Antibody variants against FlgC

The target is the flagellar basal-body rod protein FlgC from Planctomycetota.

Target sequence: MDPIEISAAGLRAQRARMDLIAANLANGDTTSARTEVRDGEVRHVPFRRKLAVLLEGAGGLPVVTVVEDRSEFRAESRPGHPHASAAGTVLFPNVDPMVEMVDMMAASRAYEANLTAVEVAKSMHQSALRILG

Starting antibody Fv, numbered sequentially along each chain: VH: EVQLLESGGGLVQPGGSLRLSCAASGFTLEDSFMAWVRQAPGKGLEWVSLLFPKGTFKYYADSVKGRFTISRDNSKNTLFLQMNRLRVEDTAVYFCVRHYISPGEVSQLWGRGTLVTVSS VL: DIQMTQSPSTLSASVGDRVTMTCRASQTVDDFLAWYQQKPGKAPKLLIYQADRLQSGIPSRFSGSGSGTEFTLTISSLQPDDVATYYCQQLKRGFTFGLGTKVEIK

All structures and changes in binding described here are computed, not measured.

1. Hypothetically, would light-chain Asp31→Phe make the starting antibody better or worse at binding? Prediction: Better. This CDR-L1 position trades a salt bridge with target Arg109 for packing against that arginine and target Ala106, suggesting that this helical patch suits a broad, nonpolar ring. Heavy-chain Phe33 and Lys54 also gain contact with target Leu25 and Ala26, respectively. The variant becomes the baseline, the best design so far.

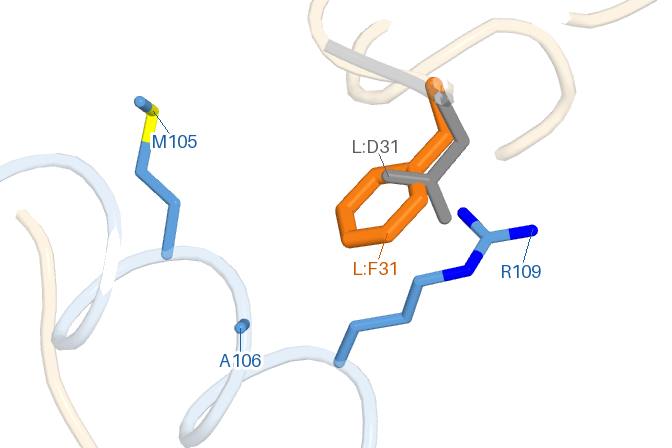
Light-chain Asp31→Phe beside target Met105, Ala106 and Arg109, with the old side chain gray, the new one orange and target residues blue. Throughout, dashed lines are the polar contacts of just the one model drawn; a bond that most other predictions lack is treated as absent in the text.

2. Is heavy-chain Gly104→Asn/light-chain Leu91→Tyr likely to improve, impair or maintain binding? Prediction: Likely impairs it greatly. In the baseline, Gly104 in CDR-H3 grazes target Ser108, Tyr111 and Glu112, while Leu91 in CDR-L3 rests against target Met105. The variant has no reliably modelled placement on the target. Both replacements are larger, so crowding is plausible, but either could be responsible. The baseline stays.

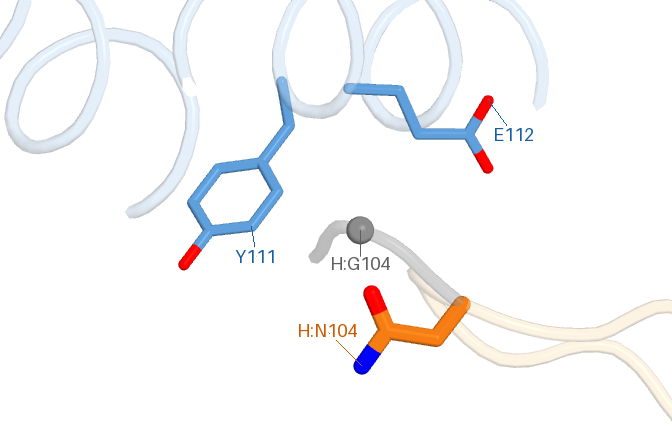
Heavy-chain Gly104→Asn near target Tyr111 and Glu112.

3. Does the heavy-chain Phe33→Leu/Phe52→Leu variant hold onto the target as well as the baseline? Prediction: No, far less well. Phe33 in CDR-H1 covers target Leu25, Met101 and Met104, and Phe52 in CDR-H2 covers target Leu25, Pro97, Met98 and Met101. With the leucines, no convincing complex emerges. They remain hydrophobic but may lack the breadth to cover this patch. Neither is kept.

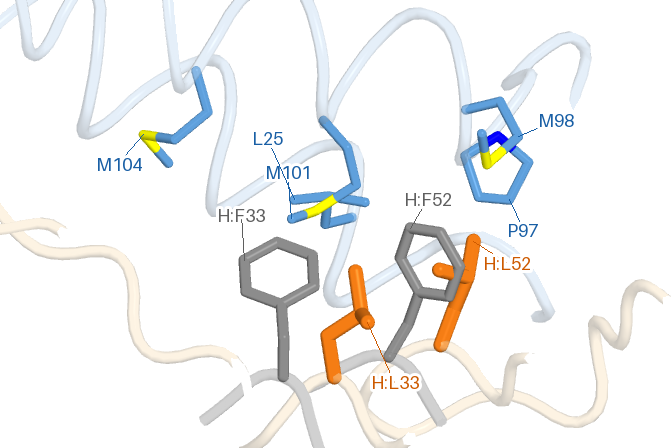
Heavy-chain Phe33→Leu/Phe52→Leu with target Leu25, Pro97, Met98, Met101 and Met104.

4. With heavy-chain Phe33→Leu/Phe52→Val, is binding increased, decreased or unchanged? Prediction: Greatly decreased. The same rings leave the hydrophobic patch around target Leu25 and Met101, and the binding arrangement is again uncertain. Valine is shorter than leucine, so it probably leaves even more space unfilled. The baseline retains both phenylalanines.

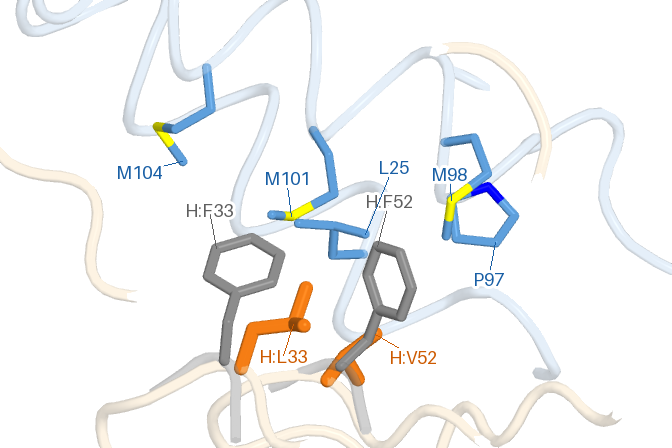
Heavy-chain Phe33→Leu/Phe52→Val with target Leu25, Pro97, Met98, Met101 and Met104.

5. Does binding go up, go down or stay flat with heavy-chain Thr56→Ser/Ser102→Gly? Prediction: Up. Ser56 in CDR-H2 preserves threonine's hydrogen bond to Asp29 in a target loop. In CDR-H3, position 102 gives up a backbone hydrogen bond to target Ser108 and only brushes that residue and target Met18. Heavy-chain Phe33 also loses contact with target Met104. These contacts do not explain the gain, though glycine may let the loop settle more comfortably. Both swaps join the baseline.

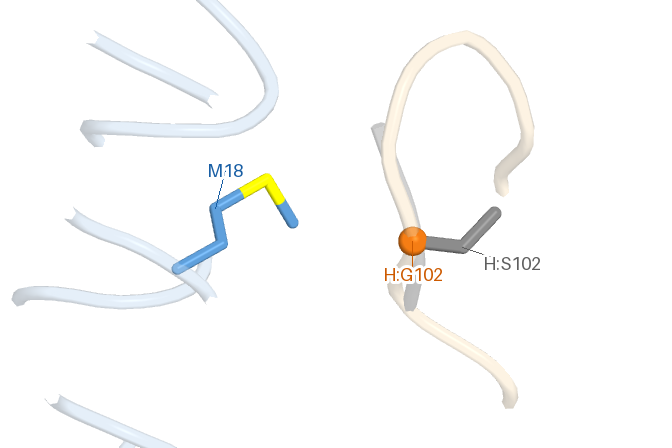
Heavy-chain Ser102→Gly near target Met18.

6. Does heavy-chain Glu105→His improve binding? Prediction: No, it is roughly neutral. This CDR-H3 glutamate has no consistent contact in the baseline. With histidine, the backbones of heavy-chain residues 104 and 105 hydrogen-bond to target Ser108, and heavy-chain Phe33 regains target Met104. Meanwhile, light-chain Tyr49 stops packing against target Glu112. Backbone bonds need no particular side chain, which may be why histidine offers little. The baseline keeps glutamate.

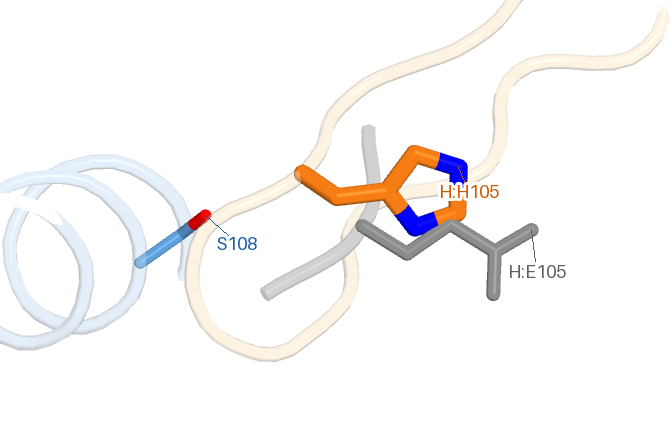
Heavy-chain Glu105→His beside target Ser108.

7. Would light-chain Gln55→Ala make the antibody a better or worse binder? Prediction: Neither, it is about the same. This CDR-L2 position makes no lasting contact with the target as glutamine or alanine, so trimming it probably costs the interface nothing. The swap is not carried forward.

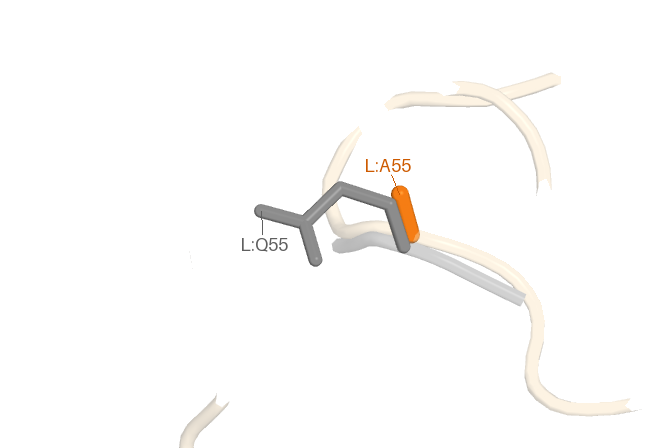
Light-chain Gln55→Ala, with no target residue close enough to be drawn.

8. Should heavy-chain Phe52→Leu/Gly55→Trp be expected to improve, impair or maintain binding? Prediction: Likely impairs it severely. Before these CDR-H2 swaps, Phe52 lies against target Leu25, Pro97 and Met101, and Gly55 skims target Leu25 and Ala26. Afterward, the antibody cannot be placed with confidence. Lost aromatic packing, tryptophan's bulk where there was no side chain, or both could account for this. The baseline stands.

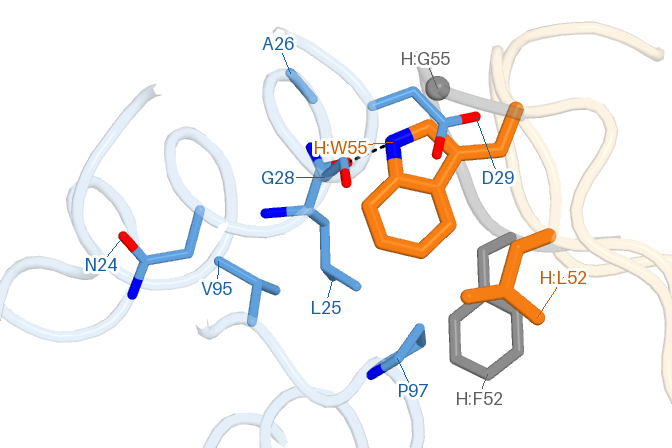
Heavy-chain Phe52→Leu/Gly55→Trp among target residues including Leu25, Ala26 and Pro97.

9. Does the heavy-chain Phe33→Leu/Phe52→Met variant keep its hold on the target? Prediction: No, it holds on much less well. Both positions still touch target Met101, and Met52 keeps target Pro97 and adds Met98, but neither reaches target Leu25 any longer. Heavy-chain Phe57 also loses target Val95. Flexible methionine paired with leucine appears to be a poor substitute for the flat rings. Both swaps are dropped.

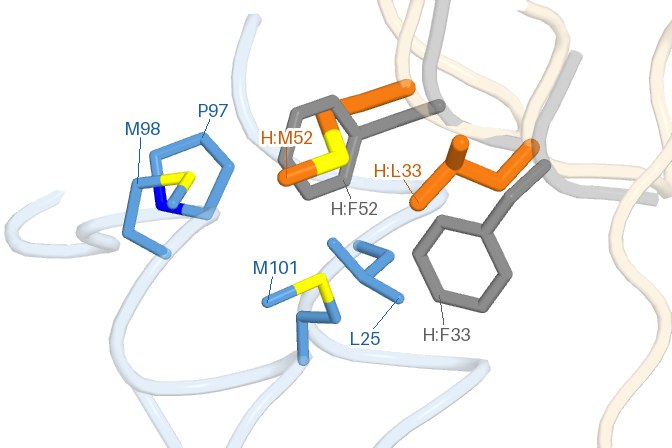
Heavy-chain Phe33→Leu/Phe52→Met with target Leu25, Pro97, Met98 and Met101.

10. Does heavy-chain Phe33→Asn/light-chain Tyr49→Val leave binding increased, decreased or unchanged? Prediction: Sharply decreased. Small, polar Asn33 gives up the packing on target Leu25 and Met101. Val49, in the framework, loses tyrosine's hydrogen bond and packing with target Glu112. Heavy-chain Lys54 and light-chain Leu91 lose contacts too, and gains by heavy-chain Ile101 and Gly104 apparently cannot compensate. Either swap could dominate, and neither is kept.

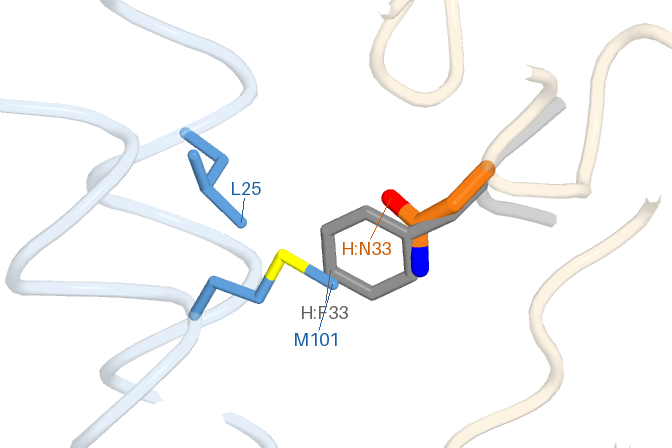
Heavy-chain Phe33→Asn near target Leu25 and Met101.

11. Up, down or flat: how does heavy-chain Phe57→Leu/Val106→Ile affect binding? Prediction: Up. Leu57 in CDR-H2 keeps target Gly28 and Pro97 but releases Leu25 and Val95. In CDR-H3, Val106 only grazes target Ser108 and Glu112, whereas the larger Ile106 packs against target Met105. Heavy-chain Phe33 and Ile101 gain target Met104 and Met101, respectively, and heavy-chain Gly104 adds a backbone hydrogen bond to target Ser108. Light-chain Tyr49 loses target Glu112, and light-chain Arg53 stops packing on target Arg109. A closer fit along the methionine-rich helix may outweigh the losses, though neither swap can be credited alone. This becomes the baseline.

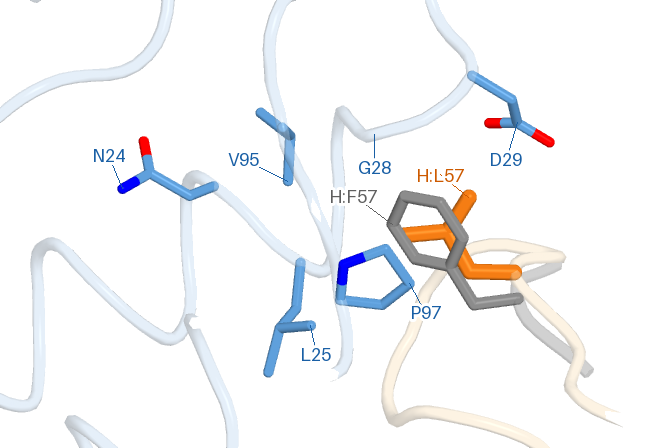
Heavy-chain Phe57→Leu among target residues including Leu25, Gly28, Val95 and Pro97.

12. Does heavy-chain Leu57→Phe/light-chain Phe31→Asp improve binding? Prediction: No, it makes binding worse. Both swaps restore starting residues. Phe57 recovers target Leu25 and Val95, while Asp31 still packs against target Arg109 and renews its salt bridge. Light-chain Arg53 also packs on that arginine again. The added contacts do not explain the decline, but it agrees with the first variant's preference for phenylalanine at light-chain 31. The baseline is unchanged.

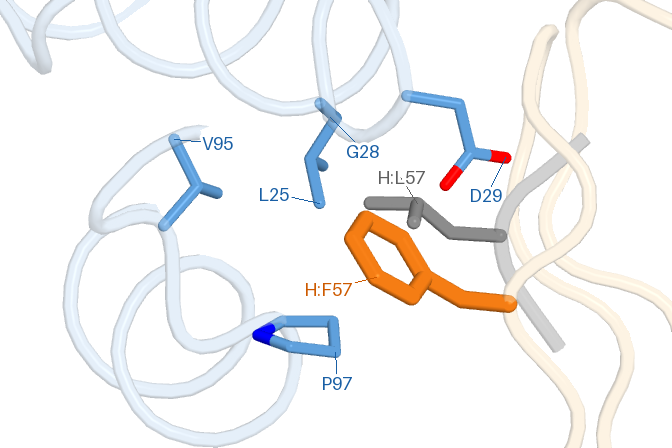
Heavy-chain Leu57→Phe among target Leu25, Gly28, Asp29, Val95 and Pro97.

13. Hypothetically, would the antibody be worse at binding the target or better with heavy-chain Gly104→Asp/light-chain Arg53→Gly? Prediction: Much worse. Asp104 leans on target Tyr111 but loses glycine's backbone hydrogen bonding to target Ser108. In CDR-L2, removing Arg53 ends a like-charge encounter with target Arg109 but sacrifices packing and a salt bridge with target Glu112. Heavy-chain Glu105 and Ile106 also lose contacts, although light-chain Tyr49 regains its hydrogen bond to Glu112. Adding negative charge and removing positive charge near that glutamate is probably unfavorable. The baseline remains.

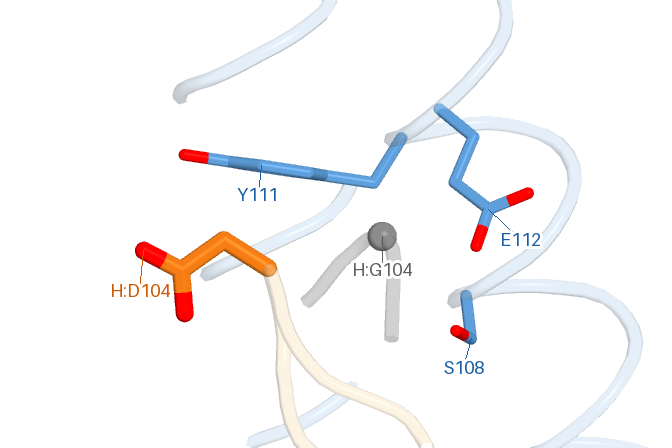
Heavy-chain Gly104→Asp beside target Ser108, Tyr111 and Glu112.

14. Is heavy-chain Phe52→Met/Pro103→Trp likely to improve, impair or maintain binding? Prediction: Likely impairs it. Met52 retains target Leu25 and Pro97 but loses Met98 and Met101. Trp103 in CDR-H3 meets the same target residues as proline: Arg15, Met18 and Tyr111. Heavy-chain Ile106 gains packing on target Ser108, but heavy-chain Gly104 and Glu105 lose their backbone hydrogen bonds to it. Thinner packing at 52 and a reshaped loop may both contribute. Neither swap is adopted.

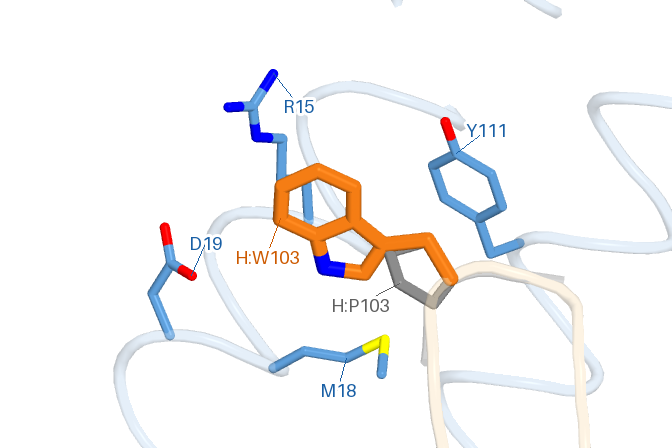
Heavy-chain Pro103→Trp with target Arg15, Met18, Asp19 and Tyr111.

Which design is best overall? Variant 11, which carries heavy-chain Thr56→Ser/Ser102→Gly/Phe57→Leu/Val106→Ile and light-chain Asp31→Phe. It has a confidently modelled interface and is predicted to bind far better than the starting antibody.

Final sequence: VH: EVQLLESGGGLVQPGGSLRLSCAASGFTLEDSFMAWVRQAPGKGLEWVSLLFPKGSLKYYADSVKGRFTISRDNSKNTLFLQMNRLRVEDTAVYFCVRHYIGPGEISQLWGRGTLVTVSS VL: DIQMTQSPSTLSASVGDRVTMTCRASQTVDFFLAWYQQKPGKAPKLLIYQADRLQSGIPSRFSGSGSGTEFTLTISSLQPDDVATYYCQQLKRGFTFGLGTKVEIK

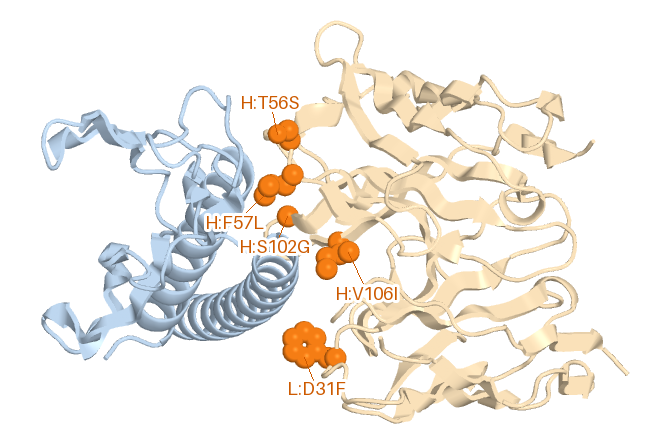
The final complex, with the target pale blue, the antibody pale orange and side chains that differ from the start as orange spheres.

What does this target want from a binder? The predictions favor broad hydrophobic coverage of target Leu25, Pro97 and the helical methionines 98, 101, 104 and 105. Phenylalanines at heavy-chain 33 and 52 supply much of it, supported by heavy-chain Leu57, Ile101 and Ile106 and light-chain Phe32, Leu91 and Phe95. In CDR-H3, the predictions favor glycines at 102 and 104, whose backbones bond to target Ser108, with Pro103 between them against target Arg15, Met18 and Tyr111.

Around that core, the best design offers target Asp29 a small hydroxyl side chain at heavy-chain 56 and target Glu112 a positive charge at light-chain 53. Target Arg109 pairs with light-chain Asp52, but at light-chain 31 a ring is favored over another acid.

The predictions argue against removing the rings at heavy-chain 33 and 52, enlarging heavy-chain Gly55, Pro103 or Gly104, and stripping away partners of target Glu112. All of those swaps came in pairs, so their individual costs remain uncertain.